Antibody replacements against a bacterial RNA polymerase alpha domain protein

The target is a bacterial RNA polymerase alpha subunit C-terminal domain-containing protein.

Target sequence: MKKKVSSTNRRVCSEGHIFYKSTDCPTCPVCEAAKKPIDGFLSLLSAPARRALENSGIKTAAQLAKRTEAEILQLHGMGKATIPILRSVLKSNKLSFRK

Starting antibody Fv, numbered sequentially along each chain: VH: EVQLVESGGGLVQPGGSLRLSCAASGFTLNISQFNWVRQAPGKGLEWVGEIYILGNLNTTHYAESVKGRFTISRDDSKNSLYLQMNSLKTEDTAVYYCARWFLGVDYADLSYDGSDPWGQGTTVTVSS VL: DIVMTQTPLSLSVTPGQPASISCKSSQSVEFSEDTDELNWVLQKPGQSPQRLIYEASNRASGVPDRFSGSGSGTDFTLKISRVEAEDVGVYYCMQDAGLNTFGQGTKLEIK

A model of the two together, with the target as the first chain:
Amino acid sequence: MKKKVSSTNRRVCSEGHIFYKSTDCPTCPVCEAAKKPIDGFLSLLSAPARRALENSGIKTAAQLAKRTEAEILQLHGMGKATIPILRSVLKSNKLSFRK
Amino acid sequence: EVQLVESGGGLVQPGGSLRLSCAASGFTLNISQFNWVRQAPGKGLEWVGEIYILGNLNTTHYAESVKGRFTISRDDSKNSLYLQMNSLKTEDTAVYYCARWFLGVDYADLSYDGSDPWGQGTTVTVSS
Amino acid sequence: DIVMTQTPLSLSVTPGQPASISCKSSQSVEFSEDTDELNWVLQKPGQSPQRLIYEASNRASGVPDRFSGSGSGTDFTLKISRVEAEDVGVYYCMQDAGLNTFGQGTKLEIK
Repeated sequence: MKKKVSSTNRRVCSEGHIFYKSTDCPTCPVCEAAKKPIDGFLSLLSAPARRALENSGIKTAAQLAKRTEAEILQLHGMGKATIPILRSVLKSNKLSFRK
Repeated sequence: EVQLVESGGGLVQPGGSLRLSCAASGFTLNISQFNWVRQAPGKGLEWVGEIYILGNLNTTHYAESVKGRFTISRDDSKNSLYLQMNSLKTEDTAVYYCARWFLGVDYADLSYDGSDPWGQGTTVTVSS
Repeated sequence: DIVMTQTPLSLSVTPGQPASISCKSSQSVEFSEDTDELNWVLQKPGQSPQRLIYEASNRASGVPDRFSGSGSGTDFTLKISRVEAEDVGVYYCMQDAGLNTFGQGTKLEIK
């Protein structure tokens, strides 16, 4: 029997992303991934503090634990008021700041 | 005034279930650590479990002796925590306390003075 | 699991004299360079427990300055510079670095 997959499964969304669907679903997975809400502890932070961590490659508590508290406080956009929240995130995961 | 009040203790047979409540007043359950601690008659303090409340996020941990049988939950509309205790054993007989742990000296979002409220305790007796 | 060991388990003190209680953990309870996840909890006769010290050396609100905590890593000490009658009770150390655990308790009495 012929395979059901064909070149007609190739889609281009309005933003120019190329993707492939096995159904007629019009949803672009690249656009939907960009719309996904921020899960985990980053959602607790102000936008400047969140960006400071993301720009430093920190998206998880485990990654946060690889930095010293002083390094985090020195990040551009990181306010002192954010540190208690980050301490709580680490403590809740039974982690600690790098020494 | 910051306060915690436990309720829901009582006499229950082995294998039974019981749900304890911990009602908070004077603060909201926004960013807090809470512990359930028990004390068997004539014995020392034993940690039962904890909940970290980080906005809409919850993280719970339990002592090995109660893991799988006890569950901590929150109800923000009642400003309360619950300890659901299932498959109770005679060794679960104790006074049960809930307590809030202060999460840092510089955290000022809550109306508190650095105090760590504990409830008065509620007694659970597991007996045939 | 982190085991907390207290010494002594019982202490009898003349009012006005100092008291010292040792707490040792089986593993480090260090959270950061200046912070250890070590607490001291007092239970007075007939009362609910109360936290005296958090992060090894910080007094909780309302705790008199005659109480002090010290130590780091695995070795911690609670000191009472001058014991008063109201200080009777059982003192526990407790760590919240791993799954939380209490020491056995130290009963303080006035002689």

All structures and outcomes here are computer predictions, not laboratory measurements.

1. Q: What comes of leucine in place of VH Tyr52 and glutamate in place of VH Leu57? A: Predicted affinity decreases sharply. Originally, the tyrosine rests against target Lys91 and Ser92, and the leucine against target Gly40 and Leu44. Losing a ring and putting charge beside a nonpolar patch may both cost, but the variant cannot be placed reliably.

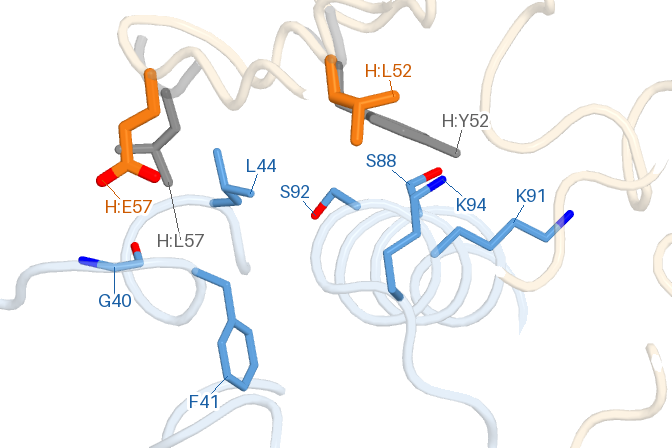
VH Leu52 and Glu57 overlaid on the earlier pose near target Leu44, Lys91 and Ser92, with old side chains gray, new ones orange and target residues blue. Throughout, dashed lines are the polar contacts of just the one model drawn; the text goes by what most predictions agree on, which may be fewer bonds.

2. Q: How do arginine in place of VL Ser32 and isoleucine in place of VL Ala97 fare? A: They underperform the starting design in silico. The serine grazes target Glu69, Arg87 and Phe97, and the alanine target Lys94. Larger residues might crowd these edges, though no dependable pose confirms it.

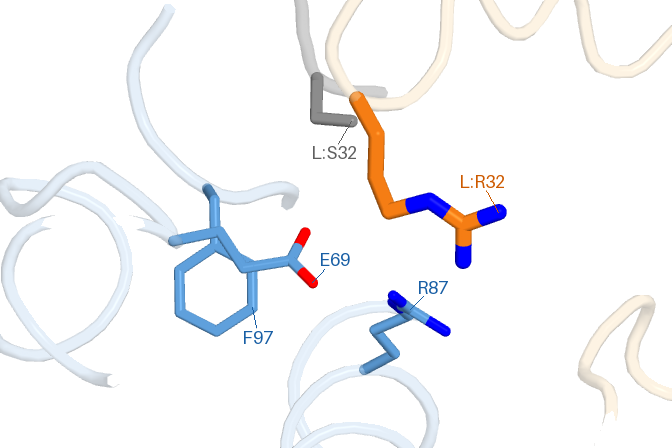
Arginine in place of VL Ser32, with target Glu69, Arg87 and Phe97.

3. Q: What about phenylalanine in place of VH Leu57 and valine in place of VL Thr35? A: The pair is predicted to be harmful. The ring lies against target Asp39 instead of Gly40 and Leu44, plausibly a poorer match for a hydrophobic group. VL position 35 stays marginal to target Arg87.

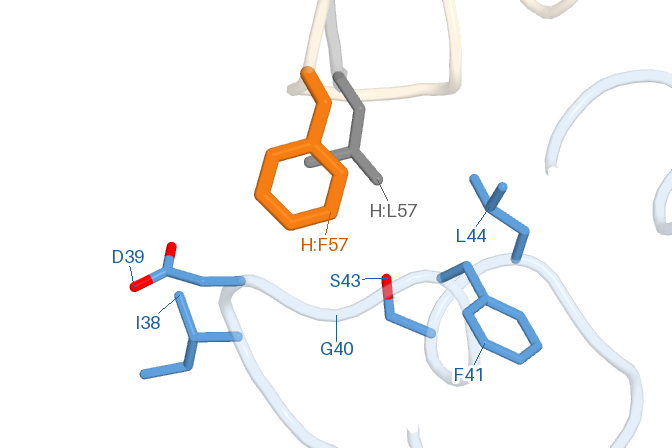
Phenylalanine in place of VH Leu57, with target Asp39, Gly40 and Leu44.

4. Q: What follows from valine in place of VL Phe31 and serine in place of VL Leu99? A: They are predicted to be harmless, and the start remains the incumbent. Phenylalanine's broad contact with target Arg87, Leu90, Lys91, Ser96 and Phe97 shrinks to Ser96, and serine loses leucine's faint touch on target Lys94. The pose shifts, and a new salt bridge from VL Asp96 to target Lys91 may compensate.

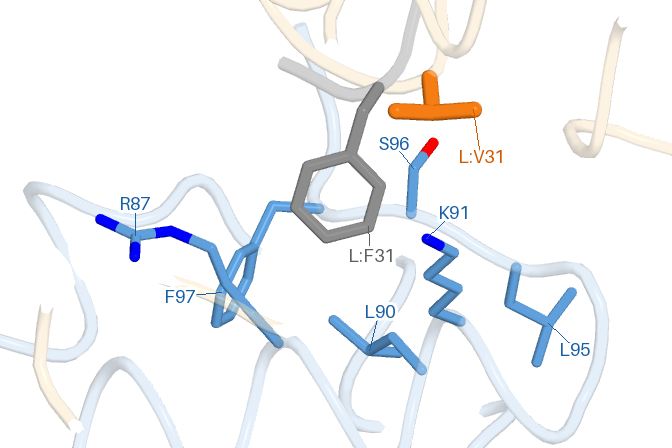
Valine in place of VL Phe31, with target Arg87, Ser96 and Phe97.

5. Q: How do tyrosine in place of VH Leu57 and leucine in place of VL Ala97 fare? A: Predicted affinity increases, and both enter the incumbent. In a shifted pose, tyrosine keeps target Gly40 and Leu44, adds Phe41 and Val89, and hydrogen-bonds to Asn93. VL Leu97 only skims target Lys94, while VL Phe31 loses target Phe97. A ring with a polar tip seems to suit this patch, although neither replacement is tested alone.

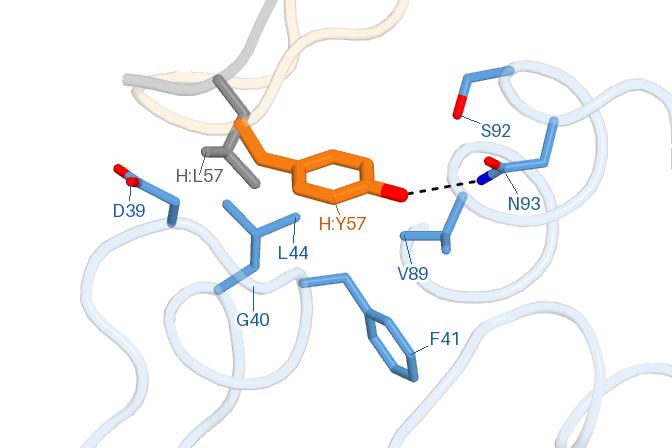
Tyrosine in place of VH Leu57, with target Phe41, Leu44, Val89 and Asn93.

6. Q: What happens with tyrosine in place of both VL Phe31 and VL Gly98? A: Predicted affinity is about unchanged, so neither is kept. VL Tyr31 leaves target Arg87 and Leu90 but hydrogen-bonds to the Leu95 backbone. VL position 98 loses its backbone bond to target Lys94. New contacts from VH Asp106 and Tyr107 to target Arg87 may offset the losses.

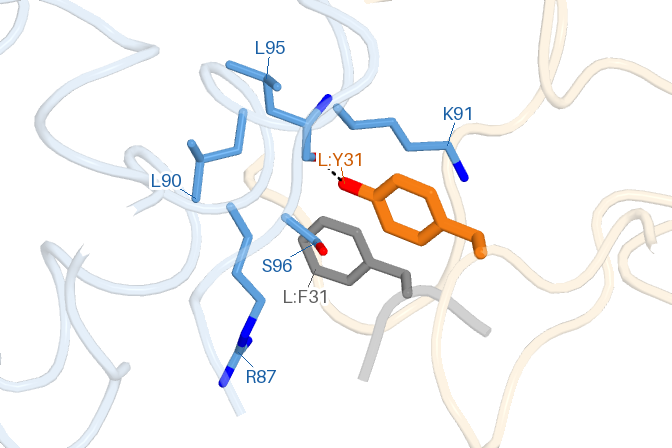
Tyrosine in place of VL Phe31, with target Lys91, Leu95 and Ser96.

7. Q: What about phenylalanine in place of VH Tyr57 and serine in place of VH Thr59? A: The variant is far inferior by the score. Without its hydroxyl, the ring loses the bond to target Asn93 and all steady packing. Serine still bonds to the target Ser92 backbone but lacks threonine's packing, and VH His61 loses its bond there. The hydroxyl may anchor the ring, though the missing methyl could also matter.

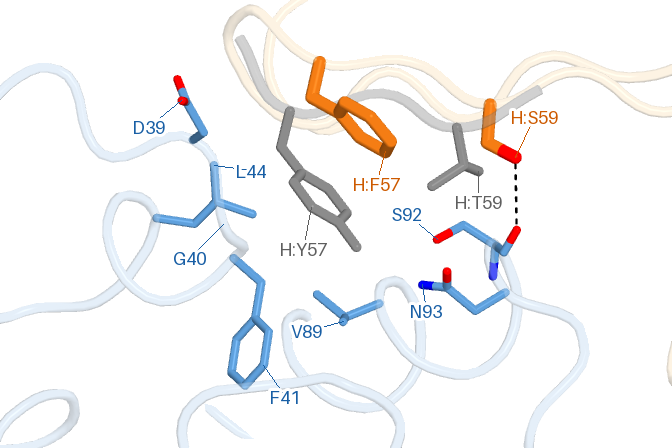
VH Phe57 and Ser59 replacing tyrosine and threonine, with target Phe41, Ser92 and Asn93.

8. Q: What comes of tyrosine in place of VL Phe31 with serine in place of VL Asp34? A: The pair ties with the incumbent in silico and is not kept. Tyrosine again bonds to the target Leu95 backbone, while serine drops a glancing contact with target Arg87. VH Asp106 and Tyr107 gain that arginine, perhaps balancing the lost salt bridge from VL Glu55 to target Lys91.

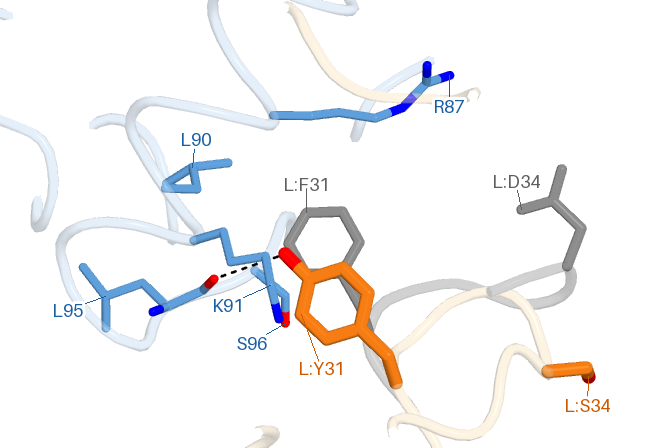
VL Tyr31 and Ser34 replacing phenylalanine and aspartate, with target Arg87, Leu95 and Ser96.

9. Q: How do arginine in place of VH Leu54 and valine in place of VL Asp96 fare? A: They are predicted to be very harmful. The incumbent's leucine nestles against target Leu44, Ser88 and Val89, and its aspartate's backbone bonds to target Lys94. Charge probably suits the leucine's largely nonpolar site poorly, but there is no trustworthy pose to check.

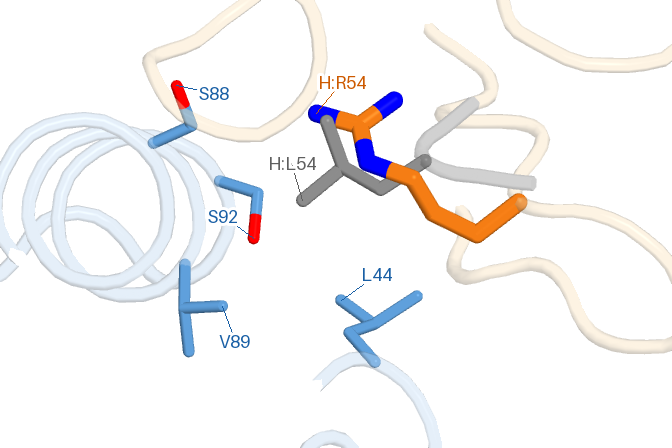
Arginine in place of VH Leu54, overlaid on the earlier pose with target Leu44, Ser88 and Val89.

10. Q: What follows from glutamine in place of VL Glu30 and tyrosine in place of VL Asn100? A: Predicted affinity decreases steeply. Glutamine gains contact with target Lys99, but tyrosine forfeits asparagine's hydrogen bond to target Lys94. The pose shifts, and VH Tyr57 leaves target Gly40 and Phe41, suggesting that bulk beside Lys94 disturbs the wider interface.

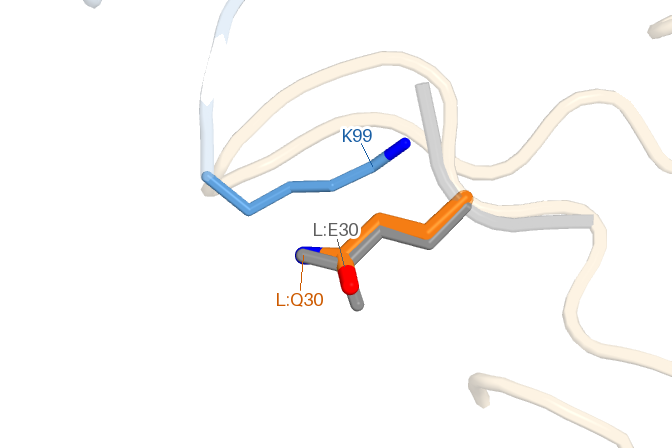
Glutamine in place of VL Glu30 beside target Lys99, with the old binder overlaid on the new pose.

11. Q: What about glycine in place of VH Tyr107 and alanine in place of VL Ser32? A: This round underperforms in silico. Glycine gives up the ring's packing against target Ile85 and Ser88, the likelier cost, since alanine stays as peripheral as serine. Target Lys91 swaps its salt bridge from VL Glu55 to VL Asp96.

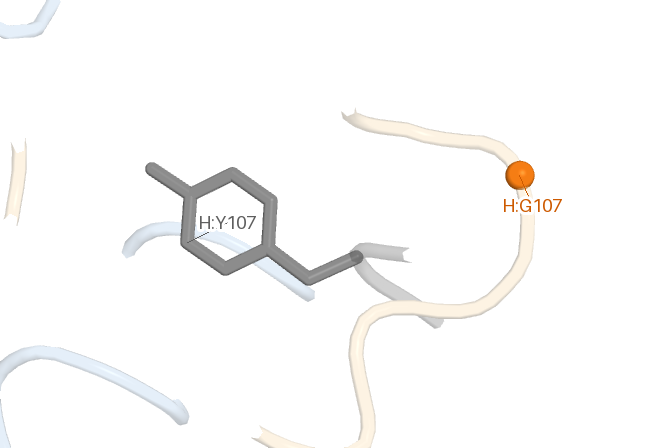
Glycine in place of VH Tyr107, with the old binder overlaid on the new pose.

12. Q: What happens with isoleucine in place of VH Leu103 and proline in place of VL Gly98? A: The result is greatly inferior by the score. Isoleucine loses a faint contact with target Lys91, and proline loses the backbone bond to target Lys94. Round 6 tolerates losing that bond, so proline's rigidity or the VH replacement may matter more.

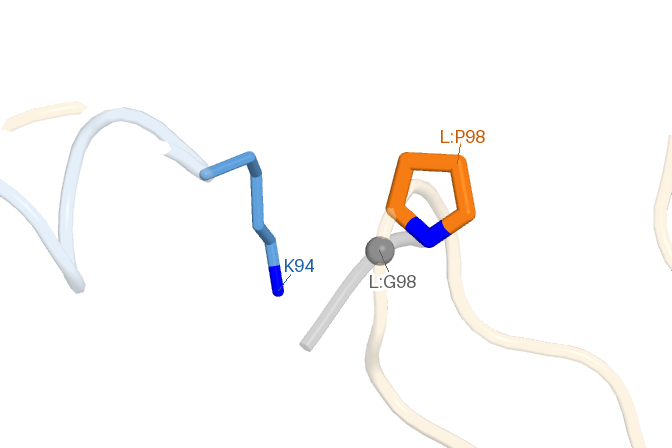
Proline in place of VL Gly98, with target Lys94.

13. Q: What comes of tryptophan in place of VL Phe31 and isoleucine in place of VL Thr35? A: The pair outperforms the incumbent in silico and is carried forward. Tryptophan lies against target Arg87, Leu95 and Ser96 and bonds to the Leu95 backbone, while isoleucine loses threonine's faint contacts. VH Asp106 and Tyr107 engage target Arg87, and VH Leu103 meets target Lys91. Tyrosine makes the same Leu95 bond without a gain, so the larger ring's reach or an indirect effect of isoleucine may be the difference.

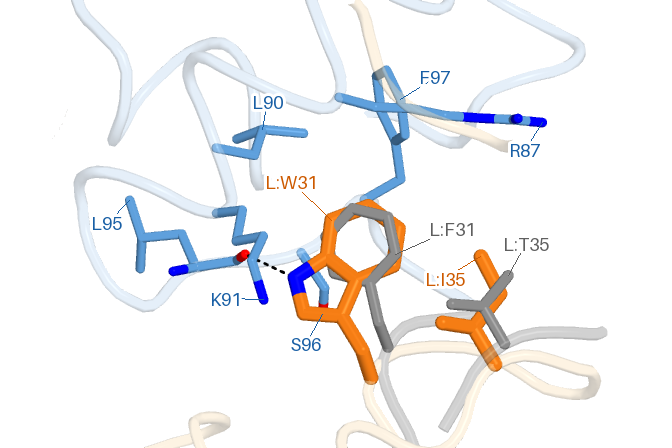
VL Trp31 and Ile35 replacing phenylalanine and threonine, with target Arg87, Leu95 and Ser96.

14. Q: How do phenylalanine in place of VL Ser32 and arginine in place of VL Gly98 fare? A: Predicted affinity decreases. Where serine only brushes target Lys99, phenylalanine contacts Glu69, Arg87, Ser96 and Phe97. However, arginine loses the backbone bond to target Lys94, VL Asp96 loses its bridge to target Lys91, and VL Glu33 nears the like-charged target Glu69. These polar costs may outweigh the added packing.

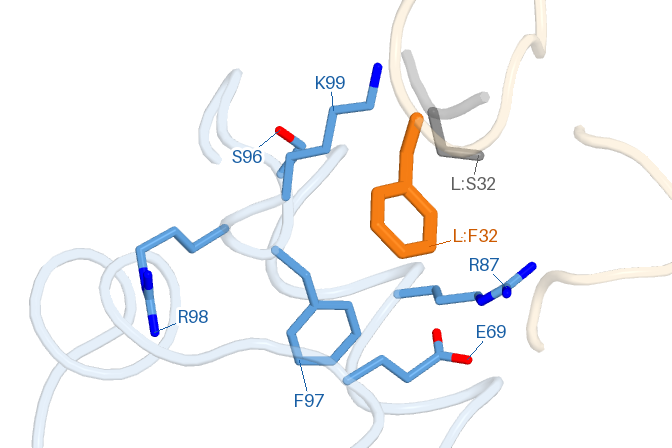
Phenylalanine in place of VL Ser32, with target Glu69, Arg87 and Phe97.

15. Q: What about proline in place of VH Asp106 and phenylalanine in place of VH Tyr107? A: They are predicted to be harmful. Proline trades a salt bridge and backbone bond with target Arg87 for packing against Pro84, Ile85 and Ser88. The neighboring ring moves from target Arg87 and Lys91 to Ile85. Nonpolar contact seems a poor substitute for engaging those basic residues.

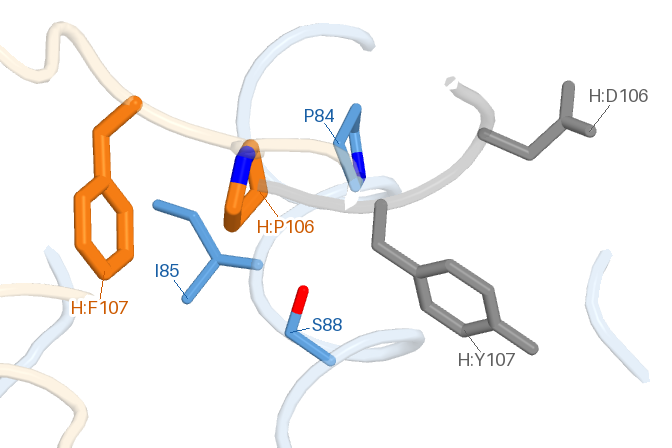
VH Pro106 and Phe107 with target Pro84, Ile85 and Ser88, the old binder overlaid on the new pose.

The best design, from round 13, carries VH Tyr57 and VL Trp31, Ile35 and Leu97. It is far superior to the start by the score, and its interface is predicted with moderate confidence.

Final sequence: VH: EVQLVESGGGLVQPGGSLRLSCAASGFTLNISQFNWVRQAPGKGLEWVGEIYILGNYNTTHYAESVKGRFTISRDDSKNSLYLQMNSLKTEDTAVYYCARWFLGVDYADLSYDGSDPWGQGTTVTVSS VL: DIVMTQTPLSLSVTPGQPASISCKSSQSVEWSEDIDELNWVLQKPGQSPQRLIYEASNRASGVPDRFSGSGSGTDFTLKISRVEAEDVGVYYCMQDLGLNTFGQGTKLEIK

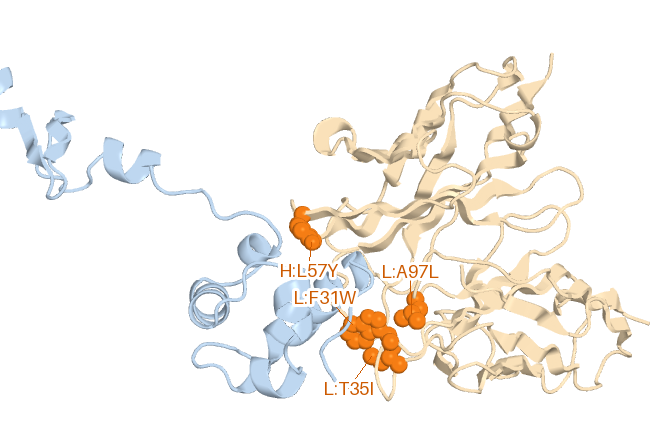
The final complex, with the target pale blue, the binder pale orange and side chains that differ from the start as orange spheres.

Against this target, the predictions favor a hydrophobic VH Leu54 on target Leu44 and Val89, a hydroxyl-bearing ring at VH 57 reaching target Phe41 and Asn93, and VH Tyr52, Thr59 and His61 around target Ser92. VL 31 tolerates several side chains, with tryptophan in the best combination. The target's basic residues are best met by acids: Arg87 by VH Asp106, Lys91 by VL Glu37 and Asp96, Lys94 by VH Glu50, and Lys99 by VL Glu30. VH Tyr107 adds aromatic packing against target Arg87 and Lys91.

Because the replacements come in pairs, individual credit is inferred. With that caution, the predictions disfavor charge at VH 54 or 57, phenylalanine at VH 57, removing the rings at VH 52 or 107, bulk at VL 32 or 100, and proline at VL 98 or VH 106.